The target is heat shock factor-binding protein 1 from flowering plants (Mesangiospermae).

Target sequence: MDGHDGDDPKQSTADMTAFVQNLLQQMQSRFQTMSDSIITKNILTYSLVILDRNALDDMGGRIDELERSINDLRAEMGVEGSPSPSTPKAKDESKPGDDSA

Starting binder: KKKKKKKKKKKKFLKSLMKLLIEILIILLMELLKEGIEVLKNMEEILESDSLSSEQKKAIKEIKRDLKKDMLNFIIETAKIIFQIIKFFAKMMN

Predicted starting complex, target first:
Amino acid sequence: MDGHDGDDPKQSTADMTAFVQNLLQQMQSRFQTMSDSIITKNILTYSLVILDRNALDDMGGRIDELERSINDLRAEMGVEGSPSPSTPKAKDESKPGDDSA
Amino acid sequence: KKKKKKKKKKKKFLKSLMKLLIEILIILLMELLKEGIEVLKNMEEILESDSLSSEQKKAIKEIKRDLKKDMLNFIIETAKIIFQIIKFFAKMMN
Repeated sequence: MDGHDGDDPKQSTADMTAFVQNLLQQMQSRFQTMSDSIITKNILTYSLVILDRNALDDMGGRIDELERSINDLRAEMGVEGSPSPSTPKAKDESKPGDDSA
Repeated sequence: KKKKKKKKKKKKFLKSLMKLLIEILIILLMELLKEGIEVLKNMEEILESDSLSSEQKKAIKEIKRDLKKDMLNFIIETAKIIFQIIKFFAKMMN
């Protein structure tokens, strides 16, 4: 057997090609995994923050809805005293059912 | 003579190529680690906020710990790839 121990350019090129292909696959896999971890953990962190803010906003919205419901009830009962400055004065303040009449 | 001179040129070329591959890998490593560090800094700022519940802070601390662990493993795995490059090129130069 000849001692042709690495001067064969076709075999050396094949060895280099296989090494580079394997290297690129390892790099792609490792770098993609790290990139995915960074992105996923960043998104998850902000999702936890957003959920907390949505709970606070939901509470505020429920309070606003309750306030509107109270004002609507006051308007239906004809108790348009003094505490409801934003009540539209249009419809029910005209007195179609005058009690003294 | 001629064979010895040609082998010396090949060795010099392979050494230069090895150094280039390692340098590129280190640059890519550092760029991705910078992104991870930025996310860790953002987590620290969020954890300093008073607006989060104790349970939310605990969950974020765990995510932060996991990211640090993943970054360390990434450095270790990249070092393993660098050793593979050195080992392959040492074999090619012999």

All structures and binding effects described here are computed predictions, not measurements.

## Mutant 1

How does the binder fare with valine in place of its Asn42, methionine in place of Leu67 and alanine in place of Phe88?

A large loss is predicted, so the starting binder remains the incumbent. On the binder's second helix, Leu67 rests against target Ile38 and Lys41, and Phe88 covers target Asp15, Met16 and Phe19. Alanine probably leaves that patch uncovered, but the mutant cannot be placed reliably.

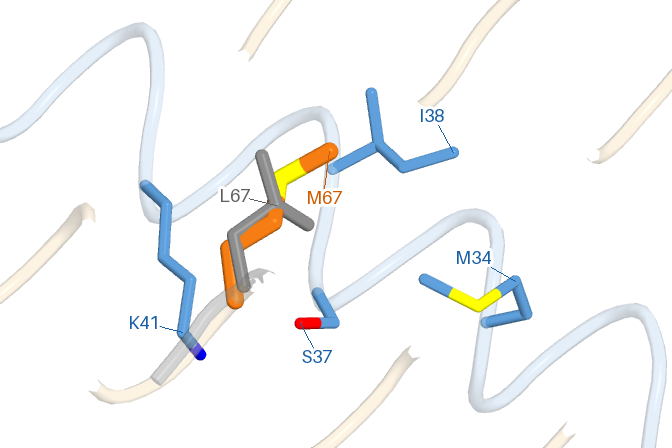
Methionine (orange) in place of Leu67 (gray), overlaid on the incumbent's pose beside target Ile38 and Lys41 (blue). In every panel, a dashed line is a polar contact in that particular model; a bond that most other predictions lack is treated as absent in the text.

## Mutant 2

What about leucine in place of Lys10, isoleucine in place of Leu28 and aspartate in place of Met43?

These first-helix replacements are predicted to diminish binding sharply. Leu28 meets target Phe31, and Met43 meets target Lys41. Aspartate could pair with that lysine, but the new contacts are too uncertain to explain the result.

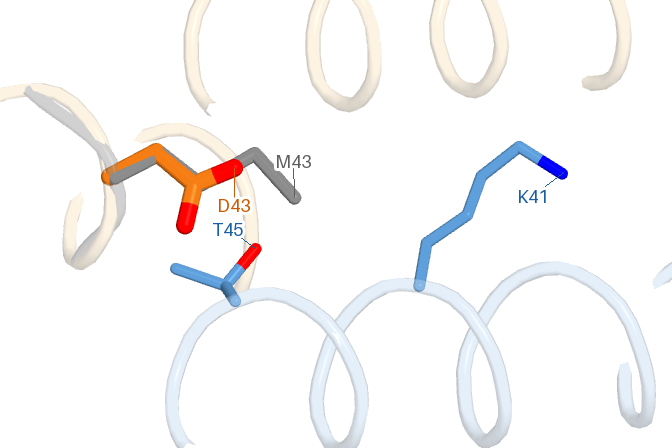
Aspartate in place of Met43, overlaid near target Lys41 and Thr45.

## Mutant 3

What follows from tryptophan in place of Phe13, phenylalanine in place of Leu17 and alanine in place of Leu29?

This mutant is expected to be a stronger binder and becomes the incumbent. The contacts do not explain why. Before and after, these first-helix positions contribute little: 13 has no lasting partner, 17 grazes target Met16, and 29 grazes target Phe31.

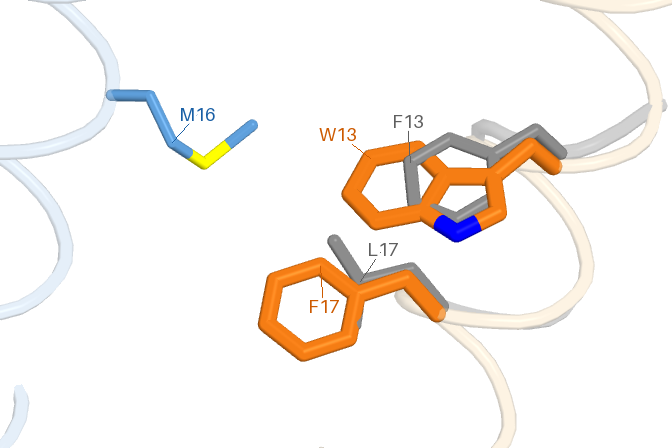
Phenylalanine in place of Leu17 and tryptophan in place of Phe13, with target Met16.

## Mutant 4

How about lysine in place of Leu25, phenylalanine in place of Met43 and alanine in place of Leu67?

The predicted loss is large, and no dependable complex emerges. Lysine would bring charge to Leu25's greasy partners, target Met27 and Phe31, while alanine may fall short of target Ile38.

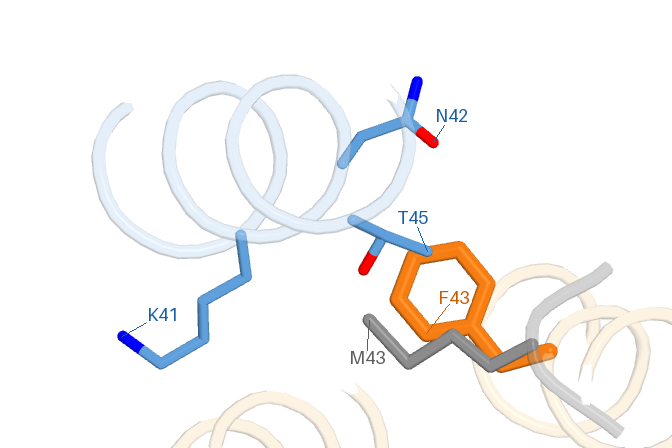
Phenylalanine in place of Met43, overlaid near target Lys41, Asn42 and Thr45.

## Mutant 5

What do methionine in place of Phe74 and histidine in place of Ile81 do?

This second-helix pair is predicted to be very harmful. Met74 keeps target Phe31 and Met34 but loses the ring's contact with target Arg30. His81 sits more closely against target Leu23 and Gln26 than isoleucine does, so added contact alone is apparently not enough.

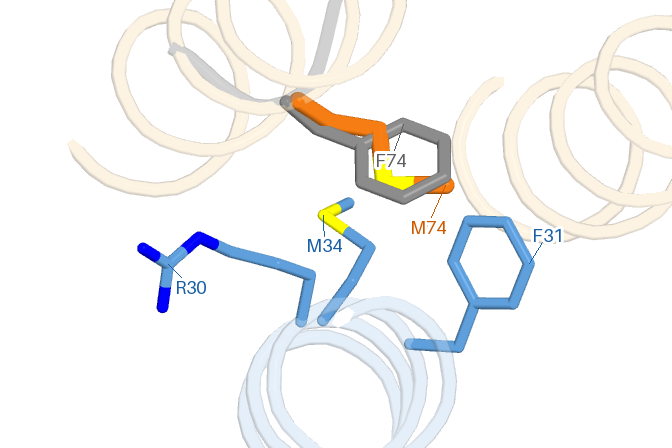
Methionine in place of Phe74, with the incumbent overlaid, beside target Arg30, Phe31 and Met34.

## Mutant 6

What happens with methionine in place of Leu28, serine in place of Asp70 and lysine in place of Glu77?

A far weaker binder is expected, with no trustworthy placement. In the incumbent's second helix, Asp70 forms a salt bridge with target Lys41, and Glu77 with target Arg30. Both acids disappear, and the new lysine may repel the arginine.

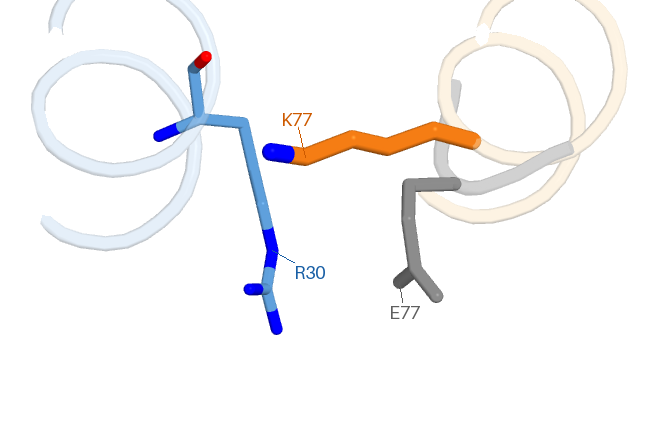
Lysine in place of Glu77, overlaid near target Arg30.

## Mutant 7

What of proline in place of Gly36, glycine in place of Leu67 and leucine in place of Met92?

Predicted binding diminishes greatly, leaving the arrangement unresolved. Proline may kink the first helix beside target Ile38, while glycine removes the side chain that meets the same residue from the second.

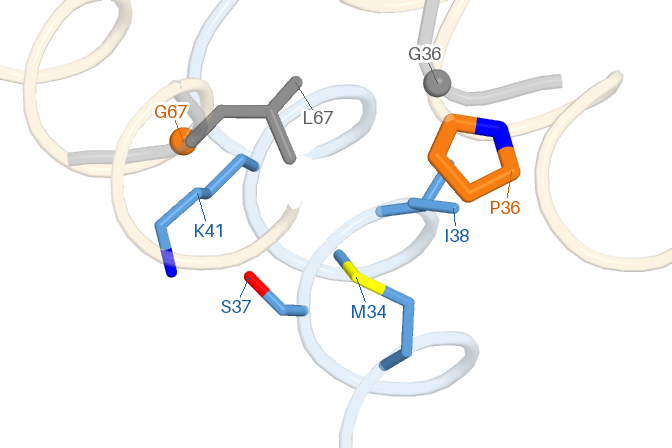
Glycine in place of Leu67 and proline in place of Gly36, overlaid near target Ile38 and Lys41.

## Mutant 8

How do isoleucine in place of Ala29, lysine in place of Phe74 and methionine in place of Ile81 fare?

They are predicted to be very harmful. The new contacts are unknown, but lysine seems ill suited to Phe74's site, between the target's positive Arg30 and nonpolar Phe31 and Met34.

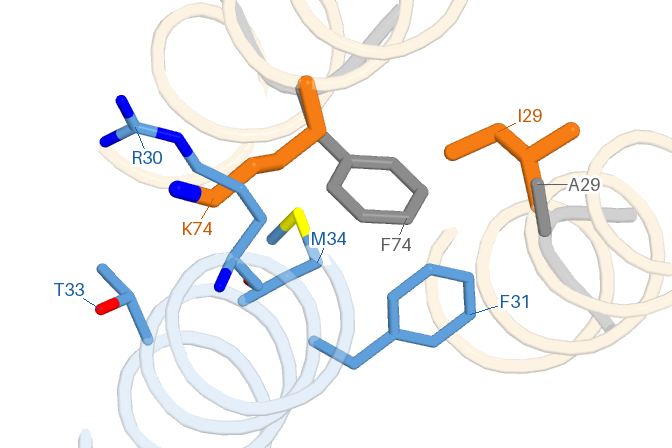
Lysine in place of Phe74 and isoleucine in place of Ala29, overlaid near target Arg30, Phe31 and Met34.

## Mutant 9

What comes of tyrosine in place of both Leu25 and Ile63, with asparagine in place of Phe88?

The result is a large predicted loss, without a credible binding geometry. Tyrosine might crowd Ile63's site against target Lys41 and Leu44, and asparagine offers target Met16 and Phe19 little nonpolar surface.

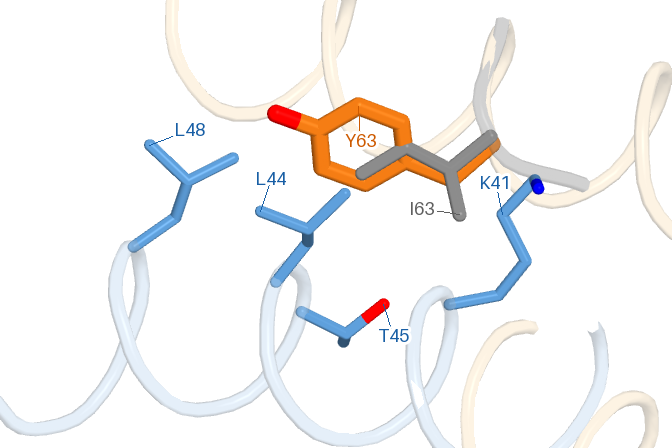
Tyrosine in place of Ile63, near target Lys41, Leu44, Thr45 and Leu48.

## Mutant 10

What about methionine in place of Leu28, isoleucine in place of Leu40 and valine in place of Leu52?

These are predicted to be harmless but bring no clear gain, so the incumbent stays. Met28 keeps target Phe31 and adds target Met27, position 40 remains unengaged, and Val52 in the loop reaches target Val49. Preserving nonpolar character may explain the tolerance.

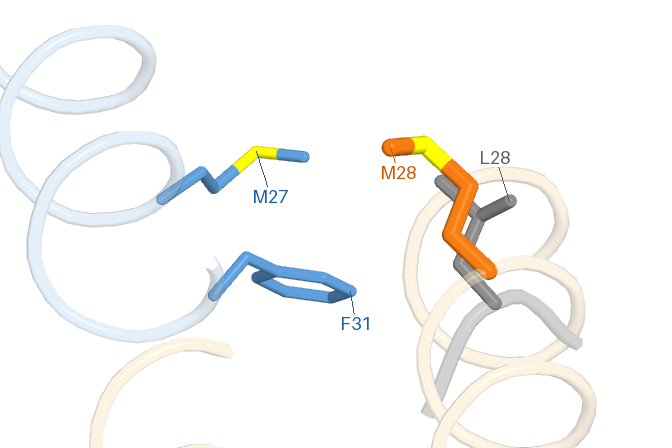
Methionine in place of Leu28, beside target Met27 and Phe31.

## Mutant 11

What follows from proline in place of Ile60, lysine in place of Asp70 and arginine in place of Gln84?

This mutant is expected to be a much weaker binder, and its position is uncertain. Proline could distort the second helix at target Thr45 and Leu48, lysine would face target Lys41, and Gln84's hydrogen bond to target Gln26 may not survive.

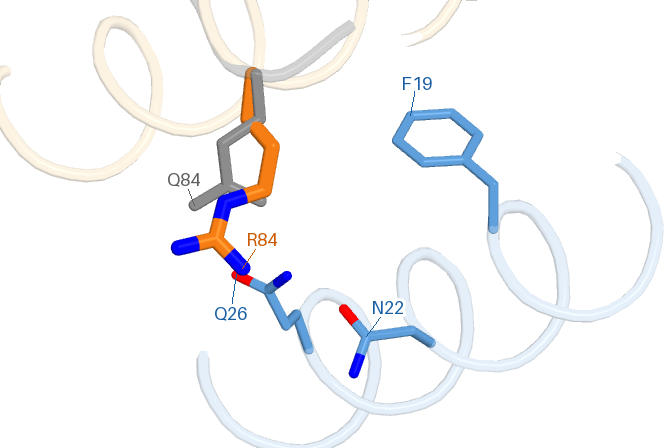
Arginine in place of Gln84, overlaid near target Phe19, Asn22 and Gln26.

## Mutant 12

How about phenylalanine in place of Leu25, threonine in place of Ile81 and aspartate in place of Phe88?

Together they are predicted to diminish binding. Phe25 trades target Phe31 for target Leu23 and Leu24, and Asp88 retains only target Phe19. Thr81 hydrogen-bonds to target Arg30, perhaps poor compensation for losing binder Glu77's salt bridge and Gln84's hydrogen bond.

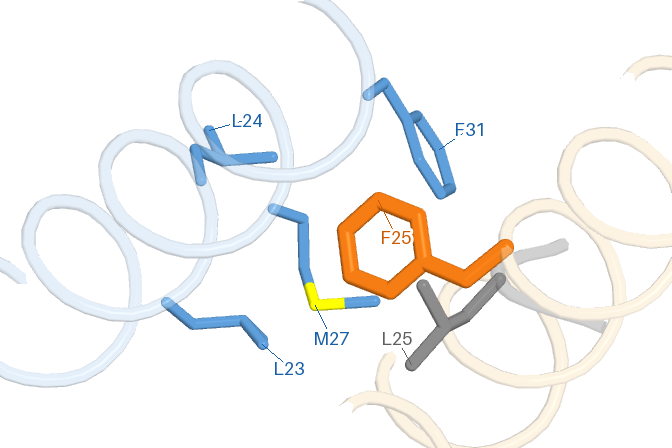
Phenylalanine in place of Leu25, with target Leu23, Leu24, Met27 and Phe31.

## Mutant 13

What happens with glutamine in place of Val39, serine in place of Met71 and leucine in place of Phe74?

A steep loss is predicted, with no reliable complex. Val39 lies against target Asn42, while Met71 and Phe74 share target Met34. Shrinking both probably leaves that methionine poorly covered.

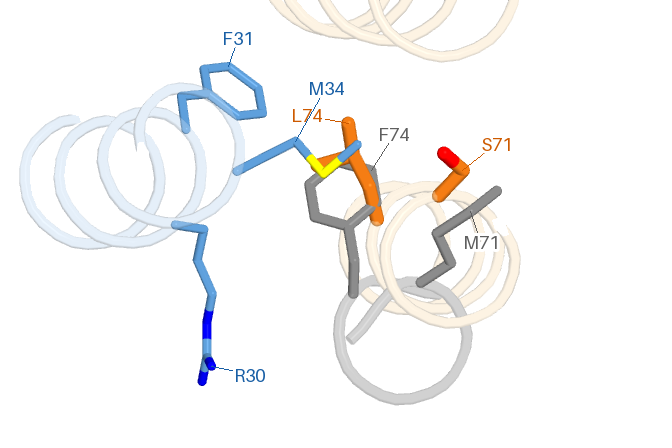
Leucine in place of Phe74 and serine in place of Met71, near target Arg30, Phe31 and Met34.

## Mutant 14

What of glutamine in place of Ala29, methionine in place of Ile63 and tyrosine in place of Phe89?

The combination is predicted to be very harmful. Glutamine adds polarity near target Phe31, as does tyrosine near target Met16 and Phe19, but without a dependable structure the cause stays open.

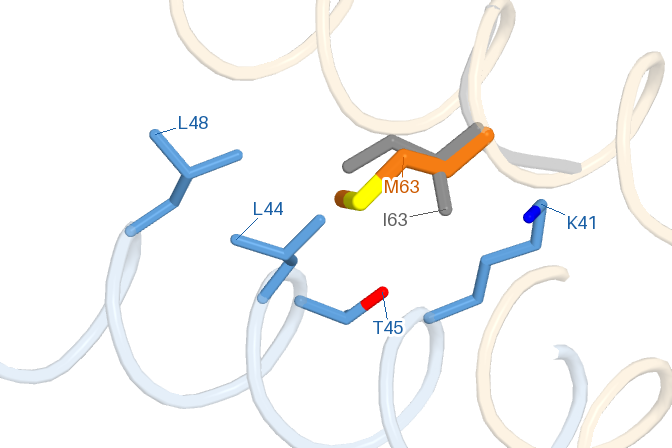
Methionine in place of Ile63, overlaid near target Lys41 and Leu44.

## Mutant 15

What do glutamine in place of Met43 and leucine in place of Ile81 do?

They are predicted to boost binding, and both enter the incumbent. Gln43 exchanges methionine's contact with target Lys41 for a hydrogen bond to target Thr45. Where isoleucine only skims the surface, Leu81 nestles against target Leu23, Gln26 and Met27, perhaps because it branches farther from the backbone. Either replacement could be responsible.

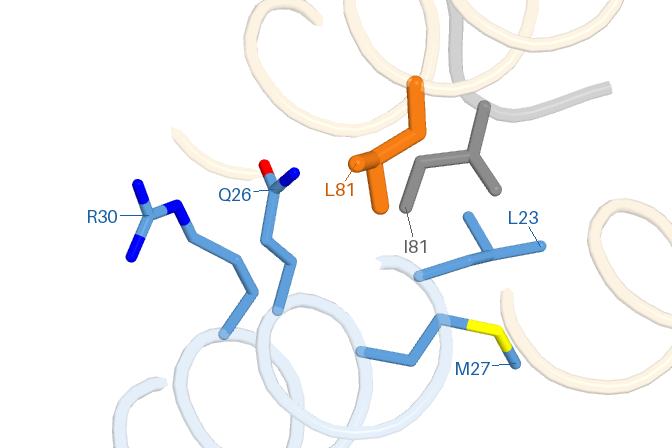
Leucine in place of Ile81, beside target Leu23, Gln26, Met27 and Arg30.

## Mutant 16

How do asparagine in place of Lys10, isoleucine in place of Leu25 and histidine in place of Leu81 fare?

A weaker binder is expected. Position 10 has no stable partner either way. Ile25 loses target Phe31, and His81 gives up target Met27 while hydrogen-bonding to target Gln26 and Arg30. Binder Gln84's hydrogen bond also disappears. The new bonds apparently do not repay these losses.

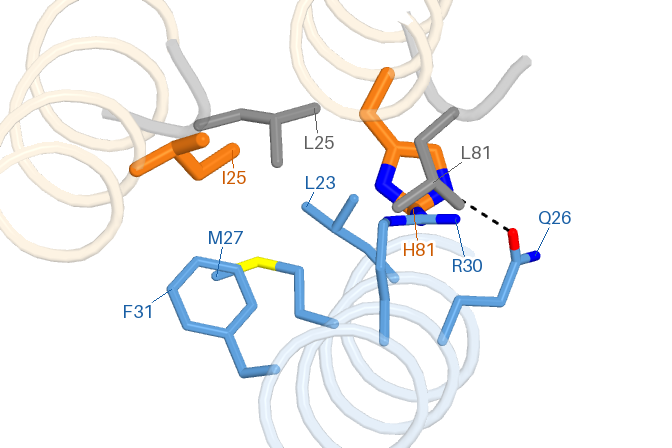
Histidine in place of Leu81 and isoleucine in place of Leu25, with target Gln26, Met27, Arg30 and Phe31.

## Mutant 17

What comes of valine in place of both Leu52 and Thr78, with threonine in place of Gln56?

These are predicted to be helpful and are all kept. Val52 settles against target Val49 and Asp52, while position 78 stays unengaged. Thr56, early in the second helix, swaps a hydrogen bond to target Leu48's backbone for one to target Asp52, which binder Ser53 now also engages. Val52 brings no evident gain in mutant 10, hinting that this polar network matters, though no replacement is isolated.

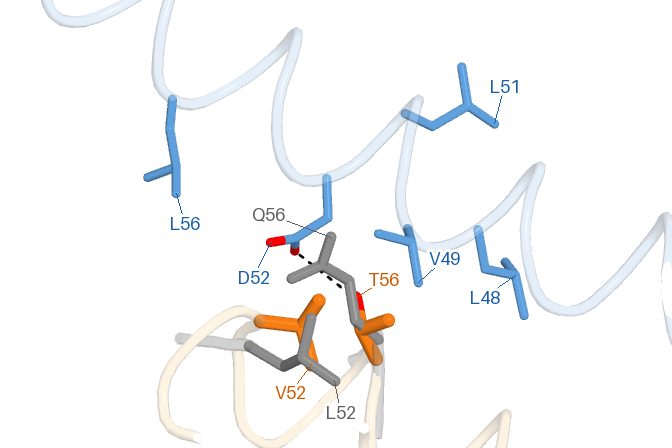
Threonine in place of Gln56 and valine in place of Leu52, beside target Leu48, Val49 and Asp52.

## What the target wants

Mutant 17, which also carries the replacements of mutants 3 and 15, is the best design and is expected to be a far stronger binder than the start.

Final binder: KKKKKKKKKKKKWLKSFMKLLIEILIILAMELLKEGIEVLKNQEEILESDSVSSETKKAIKEIKRDLKKDMLNFIIEVAKLIFQIIKFFAKMMN

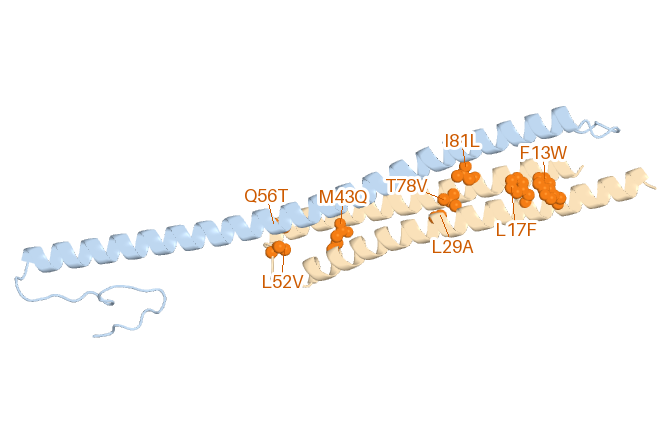
The final complex, with the target pale blue, the binder pale orange and changed side chains as orange spheres.

The predictions favor a long nonpolar face along the target's helix. Binder Leu25, Leu28, Leu32, Met71 and Phe74 cover the patch formed by target Met27, Phe31 and Met34. Binder Leu81, Ile85, Phe88 and Phe89 extend it toward target Leu23, Phe19 and Met16, while binder Ile63 and Leu67 continue it past target Ile38 to Leu44.

They also favor matched polar partners: acids at binder positions 70 and 77 for target Lys41 and Arg30, glutamines at 43 and 84 for target Thr45 and Gln26, and small hydroxyl side chains at 53 and 56 for target Asp52. Since replacements come in groups, individual effects are inferred, but the predictions disfavor shrinking or charging the nonpolar anchors, reversing the acids' charge, and putting proline in either helix.